# Side-chain replacements in a minibinder against an SMI1-KNR4 protein

The target was an SMI1-KNR4 cell-wall protein from Micromonosporaceae, possibly a single domain of it.

Target sequence: MELTEFEALAEPFCREAAEQQARYGFNPIEGLTVTAAEIAAVERGMAVTLPDRYKAFLTRFGAGLFGFVELFPIVPVPGRYDDLRTVNDQEFPDRDFVVVAPVGTGDHWGFPVVAGRCQEQVWFHYHDVDDDELVAADFLEFLAEQGLKSCSDRALERRD

Starting binder sequence: SPDYAFLEFLKTYFKKVKQLKNKEYKLELVDIFYEAFKKIDGGKNAEEGKKAYEDTRAEIEAE

Co-folded model of the target and the binder:
Amino acid sequence: MELTEFEALAEPFCREAAEQQARYGFNPIEGLTVTAAEIAAVERGMAVTLPDRYKAFLTRFGAGLFGFVELFPIVPVPGRYDDLRTVNDQEFPDRDFVVVAPVGTGDHWGFPVVAGRCQEQVWFHYHDVDDDELVAADFLEFLAEQGLKSCSDRALERRD
Amino acid sequence: SPDYAFLEFLKTYFKKVKQLKNKEYKLELVDIFYEAFKKIDGGKNAEEGKKAYEDTRAEIEAE
Repeated sequence: MELTEFEALAEPFCREAAEQQARYGFNPIEGLTVTAAEIAAVERGMAVTLPDRYKAFLTRFGAGLFGFVELFPIVPVPGRYDDLRTVNDQEFPDRDFVVVAPVGTGDHWGFPVVAGRCQEQVWFHYHDVDDDELVAADFLEFLAEQGLKSCSDRALERRD
Repeated sequence: SPDYAFLEFLKTYFKKVKQLKNKEYKLELVDIFYEAFKKIDGGKNAEEGKKAYEDTRAEIEAE
């Protein structure tokens, strides 16, 4: 999925998020954006290359809460210990997988790593079995399917 | 993604909503998120979703 296609899909949700923030003081988009330089520093510290569509999302929309997904921050947030490097140093110190969002059960979404490079495909990683499940071809497709499902009208927009 | 992922995220939303200050706004948001969850979940986790909703609403009302 291209970033411009994702932006078009996300536009109604971004509008709803702004309305929820204005009405209730709650924003389903946390918007923890980062620069290309900040991403590159984390890539060096973790000794991996992150996928291009994940990086494109992080600079445009940011980490943190995004609909029905909560992405680990790229830069550590004061008072929090759930940044990408801290979590992956604990969960995957050998760097054969990089987790980017928790499910809440100890399971995560993330990328397989091959020769220091995160693959484009997003997998569901079970914490208690060695049987990961492919969920999307790339990160933007993953977020469109998993993150943006908070809008009831999105199911009506899918034509089969 | 496994079906329980949306149920777990409903619980995550409820935890975040409980951190707000306005009791009436918290109750309205909990109702909004629960209605969205029911549409997305399609009844697959209806008992667990209803329990999480009822428990959260009761906690907020008791504040």

Every structure and binding outcome described here was computed, not measured.

## 1. E8K + L29F + K39R

The E8K + L29F + K39R variant was predicted to bind far worse than its parent, the starting design. In the parent, E8 on helix 1 lay against target T105, L29 on helix 2 met target Y24 and F26, and K39 had no consistent partner. The variant could not be placed reliably on the target. A rigid ring at position 29 may have crowded the target's aromatic pair, but no replacement could be singled out. The parent was kept.

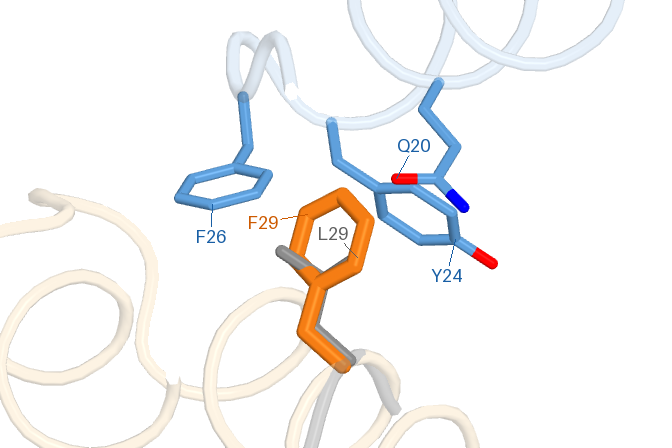
L29F laid onto the parent's pose near target Q20, Y24 and F26, with the old side chain gray, the new one orange and target residues blue. Throughout, dashed lines are the polar contacts of just the one model drawn; only those that persist from model to model count as bonds in the text.

## 2. Y13N + K16L + F33Y

After Y13N + K16L + F33Y, the modelled interface was plausibly much less stable. Binder Y13 had rested against target P28, L65, G67 and F68 and hydrogen-bonded to the G67 backbone. Binder K16 had touched target F26 and L65 and formed a salt bridge with E70, while binder F33 also met F26. No dependable pose emerged. Asparagine cannot cover the surface that tyrosine does and leucine cannot form a salt bridge, so either loss could have mattered. The variant was dropped.

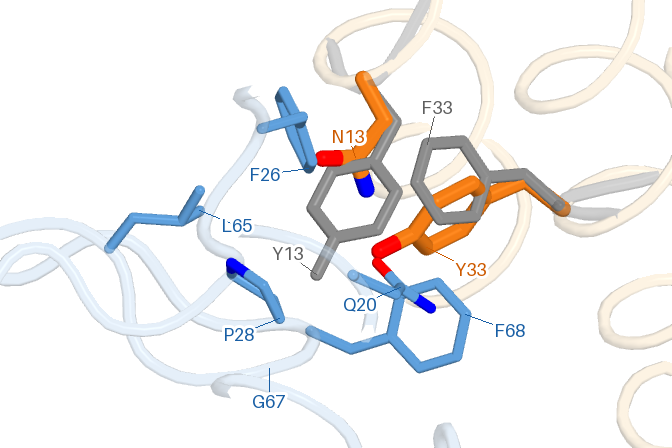
Y13N and F33Y laid onto the parent's pose, with target Q20, F26, P28, L65, G67 and F68.

## 3. F33Y

For F33Y alone, predicted affinity rose relative to the parent. This helix 2 ring still lay against target F26, and its new hydroxyl allowed a hydrogen bond to target Q20. Binder S1 lost its contacts with target W109 and Q146, but adding a polar bond while preserving aromatic packing apparently outweighed that. The loss in trial 2 therefore probably came from its other replacements. F33Y was carried forward.

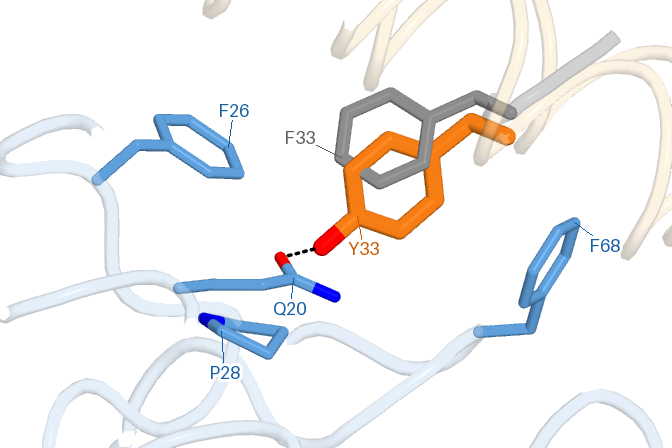
F33Y with target Q20, F26, P28 and F68.

## 4. A5I

Computed affinity after A5I stood far below that of the parent. The methyl group of A5, on helix 1, had sat against target W109, whereas the isoleucine variant had no trustworthy placement. A larger, branched side chain may be hard to accommodate where the helix approaches the tryptophan so closely. Alanine stayed.

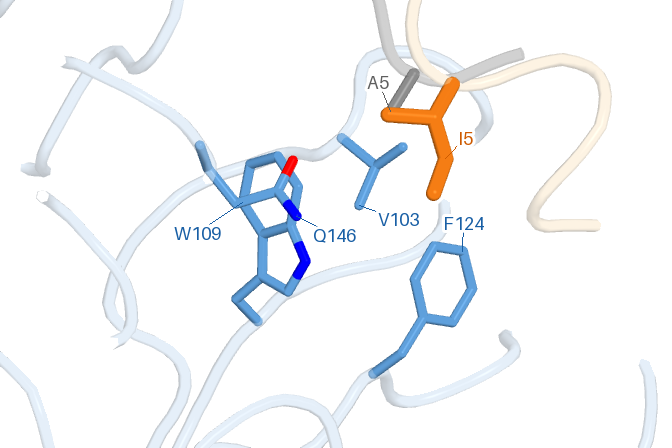
A5I with target V103, W109, F124 and Q146.

## 5. L20F + E28F + Y33W

With L20F + E28F + Y33W, the design ranked far below the parent as a predicted binder. Binder L20, in the loop after helix 1, had touched target F26. Binder E28 had formed a salt bridge with target R23 and a hydrogen bond with Y24, and binder Y33 had bonded to target Q20. The variant's binding mode was unresolved. It added bulk at all three positions while removing a carboxylate and a hydroxyl, and any of these changes could have hurt. None was retained.

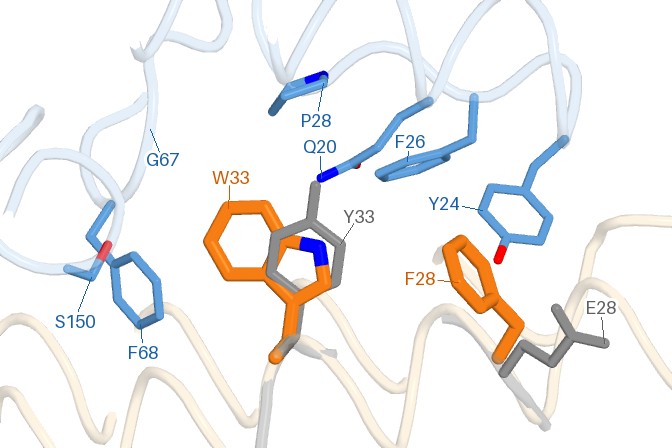
E28F and Y33W laid onto the parent's pose, with target residues including Q20, Y24, F26 and F68.

## 6. E28R

The E28R variant was predicted to bind far worse than the parent. On helix 2, glutamate had paired with target R23 while both touching and hydrogen-bonding to target Y24. Arginine gave no reliable pose, but the likely explanation was that it exchanged attraction to R23 for repulsion. Together with trial 5, this suggested that the acidic group mattered. E28 remained.

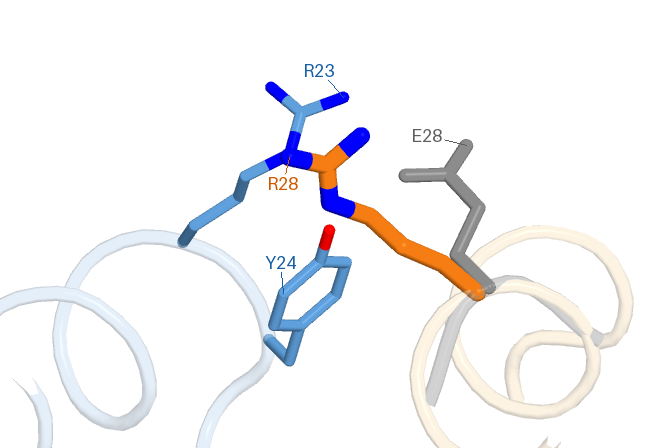
E28R laid onto the parent's pose beside target R23 and Y24.

## 7. F9V + F37W + I40A

The computed interface after F9V + F37W + I40A was plausibly less stable than the parent's. Binder F9 had spanned target L65, F68, V69 and E70, but valine reached only F68 and V69. A turn along helix 1, Y13 lost target P28, L65 and its bond to the G67 backbone. On helix 2, W37 kept the contact with target F68, while A40 met F68 and K149 instead of K149 and S150. Thinner packing along helix 1 was a reasonable, though unisolated, cause. The parent stood.

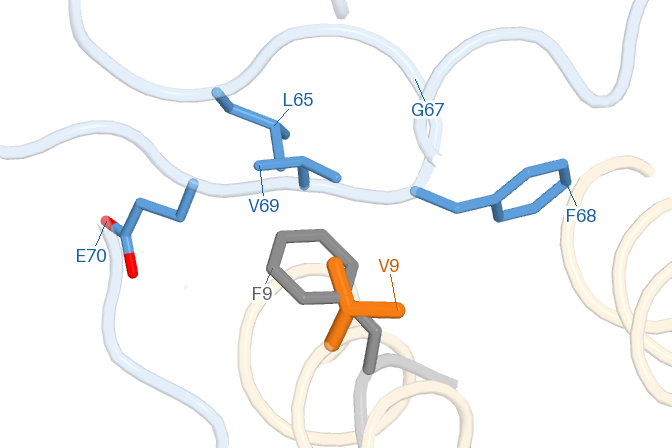
F9V with target L65, G67, F68, V69 and E70.

## 8. A36L

For A36L, predicted affinity fell sharply relative to the parent. A36 on helix 2 had lain directly against target F68, and with leucine no convincing complex was obtained. As at position 5, an alanine facing an aromatic ring seemed to mark a close fit with little spare room. The replacement was discarded.

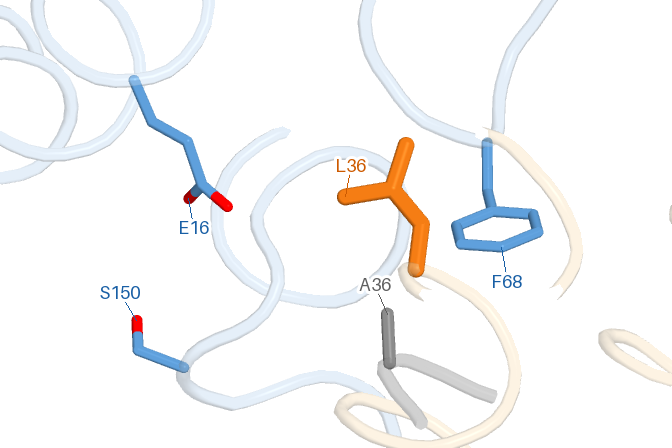
A36L with target E16, F68 and S150.

## 9. Y25F + Y33F + I40S

Expected affinity after Y25F + Y33F + I40S stood far below the parent's. Along helix 2, Y25 had touched target Y24, Y33 had engaged target Q20 and F26, and I40 had met target K149 and S150. The new contacts could not be established. Y33F undid the favorable replacement of trial 3 and probably contributed, but the shares of Y25F and the small, polar serine were unknown. The parent was unchanged.

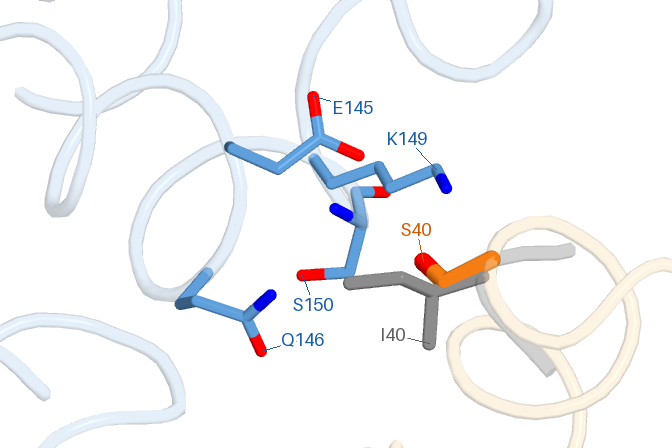
I40S with target E145, Q146, K149 and S150.

## 10. Y4Q + Y25V + Y33I

With Y4Q + Y25V + Y33I, the design ranked below the parent in predicted binding. Y4, early in helix 1, had covered target V103, T105 and F124 and hydrogen-bonded to D107; glutamine held no lasting contact. Binder I33 lost target Q20 and F26 and only grazed F68, while binder V25 still reached target Y24. Removing the rings at positions 4 and 33 probably cost more than a new contact between binder P2 and target V135 returned. Nothing was carried forward.

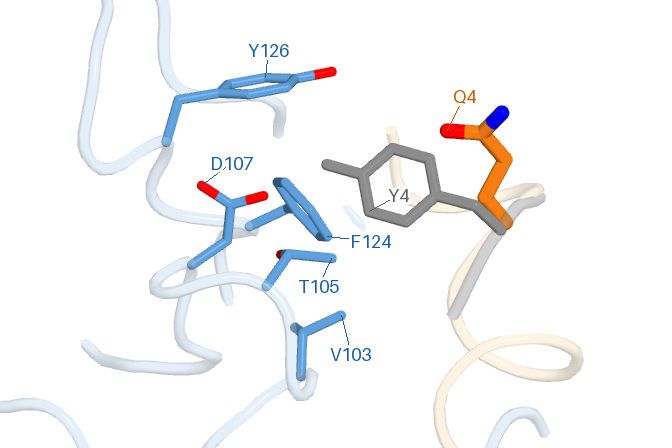
Y4Q with target V103, T105, D107, F124 and Y126.

## 11. F9W + Y25I + L29W

The F9W + Y25I + L29W variant was computed to bind much worse than the parent. Binder F9 had fitted against the target loop containing L65 and F68, while binder Y25 and L29 shared target Y24, with L29 also reaching F26. The variant's position was too uncertain to read contacts from. Tryptophan may have overfilled either site, consistent with the poor showing of the variant with a ring at position 29 in trial 1. The parent was kept.

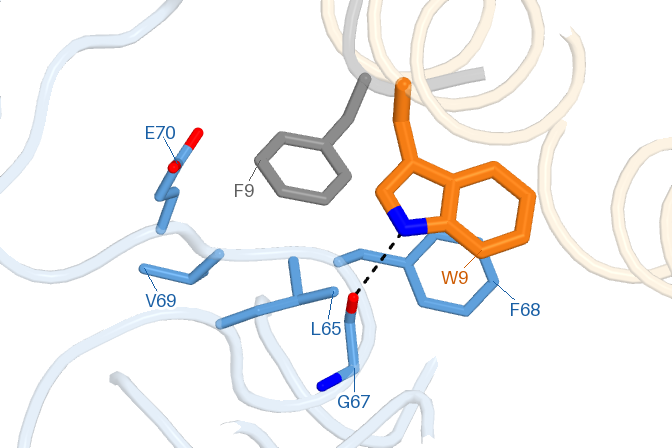
F9W with target L65, G67, F68, V69 and E70.

## 12. F6P + F9I + Y25D

After F6P + F9I + Y25D, the modelled interface was plausibly more stable. Binder F6 had touched target F68 and Q146, whereas proline only brushed F68. Binder I9 kept only target F68 among the phenylalanine's partners, and binder D25 still met target Y24.

These reduced contacts did not explain the gain. Elsewhere, however, binder P2 gained target W109 and binder Y33 settled against target Q20 and P28, suggesting that the binder had seated itself differently. Proline is also generally better tolerated near the start of a helix than in its middle. All three replacements entered the new parent together.

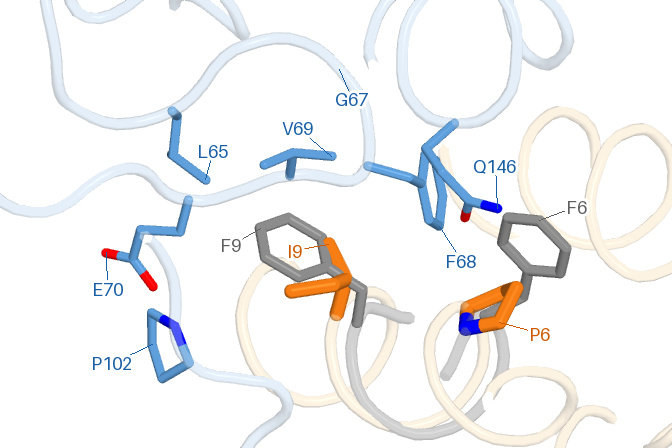
F9I and F6P with target residues including L65, F68, V69, E70 and Q146.

## 13. E8K + V17I

For E8K + V17I, predicted affinity stayed about level with the parent's. Binder K8 kept the glutamate's contacts with target V103 and G104, added P102 and formed a salt bridge with E70. Binder I17 touched target F26, as valine had. The added contacts brought no clear benefit, perhaps because pairing charges near solvent barely repays the cost of shedding water. Neither replacement was adopted.

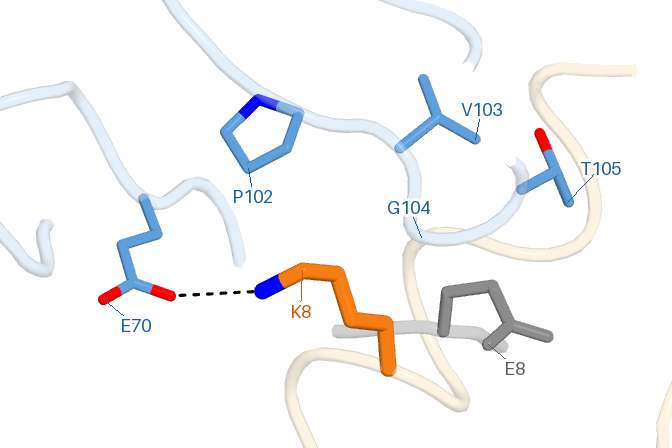
E8K with target E70, P102, V103, G104 and T105.

## 14. E8Y + I40A

Predicted affinity after E8Y + I40A stood above that of the parent. Where binder E8 had touched target V103 and G104, tyrosine also covered P102 and hydrogen-bonded to E70. Binder A40 kept target F68 and S150 and exchanged Q146 for K149. Binder Y4 also gained target G104, and binder I9 gained target L65.

A ring lying along the target loop with a polar tip toward E70 offered an appealing explanation, echoing trial 3, but its effect was not separated from that of I40A. Both were carried forward.

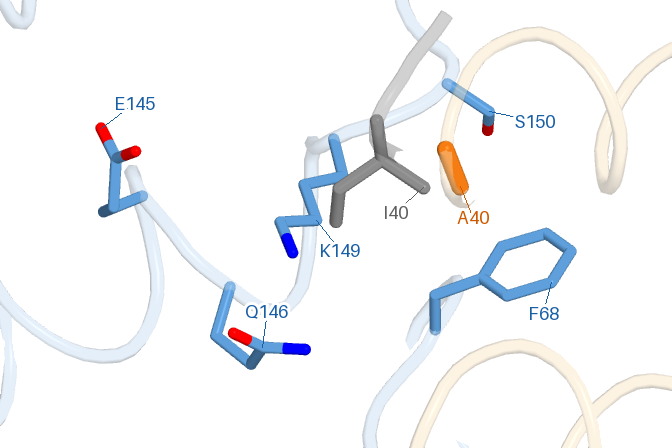
I40A with target F68, E145, Q146, K149 and S150.

## 15. K16L

With K16L, the design ranked alongside the parent as a predicted binder. This helix 1 lysine had touched target F26 and L65 while sitting near the positive charge of R80. Leucine removed that repulsion but kept only F26, so the effects may have cancelled. K16 stayed.

This result and trial 3 pointed to Y13N as the main liability in trial 2, although K16 had a salt bridge to lose in that earlier parent.

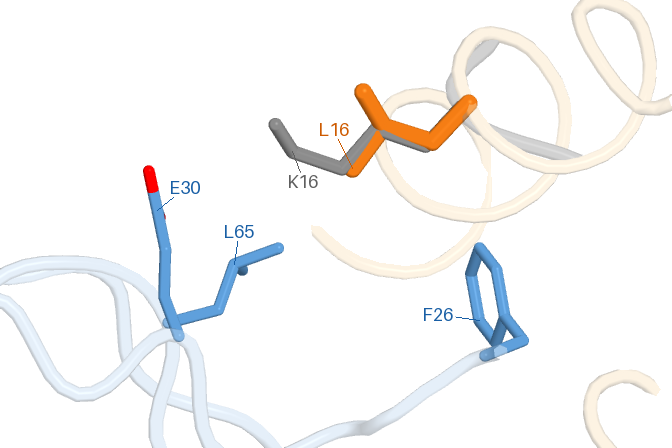
K16L with target F26, E30 and L65.

## 16. T12G + V17M + Y33L

The T12G + V17M + Y33L variant was expected to bind worse than the parent. Glycine lost the contact between binder position 12 and target L65, and may have loosened helix 1. Binder M17 and L33 both still met target F26, but leucine gave up target P28 and Q20, including the hydrogen bond. The bond from binder Y8 to target E70 also vanished. The outcome fitted a preference for Y33 without isolating it, and the parent remained.

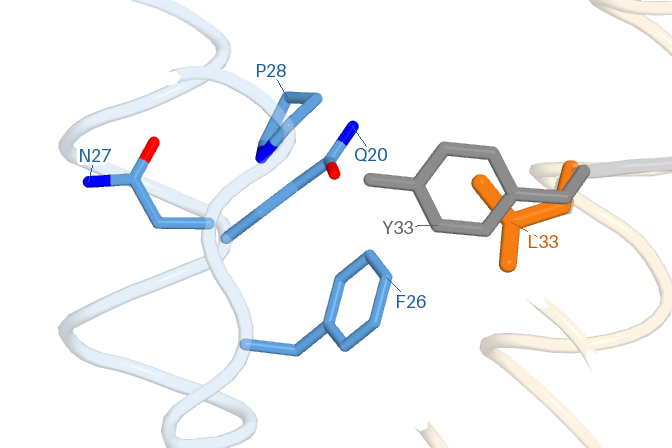
Y33L with target Q20, F26, N27 and P28.

## 17. A5I + A36H

After A5I + A36H, the predicted interface was plausibly less stable. Binder I5 kept target W109 and added V103, while binder H36 kept target F68 and added a hydrogen bond to E16. However, binder I9 lost target E70, and binder Y13 lost its packing against target G67 and its bond to the P28 backbone. In keeping with trials 4 and 8, enlarging these alanines may have disturbed the fit elsewhere despite the local gains. The variant was dropped.

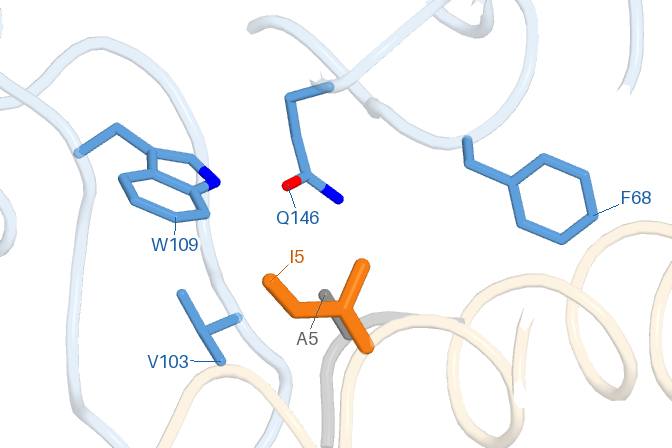
A5I with target F68, V103, W109 and Q146.

## What the target wants from a binder

The best design came from trial 14. It carried F6P + E8Y + F9I + Y25D + F33Y + I40A, had a confidently modelled interface, and was predicted to bind far better than the start.

Final binder sequence: SPDYAPLYILKTYFKKVKQLKNKEDKLELVDIYYEAFKKADGGKNAEEGKKAYEDTRAEIEAE

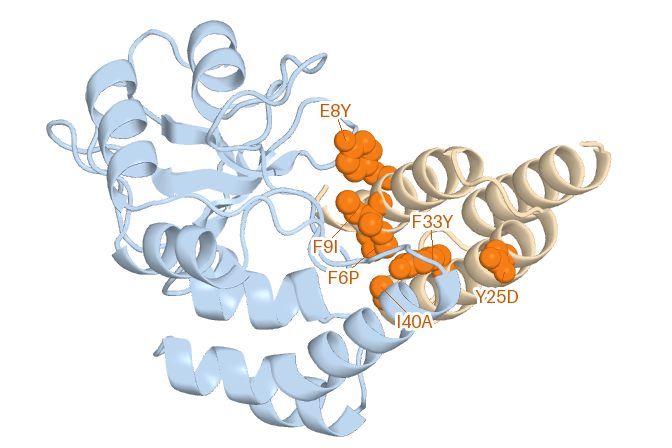
The whole final complex, with the target pale blue, the binder pale orange and side chains that differ from the start as orange spheres.

The predictions favored nonpolar packing around the target's aromatic residues: binder V17, L20, L29 and I32 around target Y24 and F26, and binder I9, A36, F37 and A40 around target F68. They also favored tyrosine where a ring could pack and a hydroxyl could bond. The clearest case was binder Y33 with target Q20. Support for binder Y13 against the target's P28 and G67 backbone, Y8 near target E70 and the Y4 ring on target V103 came only from combined replacements. Position 28 favored an acid facing target R23, whereas position 16 accepted lysine or leucine.

The predictions argued against enlarging binder A5 or A36, reversing the charge at position 28 and, less certainly, placing tryptophan at 9 or an aromatic ring at 29. Extra contacts alone were no guarantee: the favored designs kept small side chains where the helices came close to the target and preserved the interactions of binder Y13, E28 and Y33.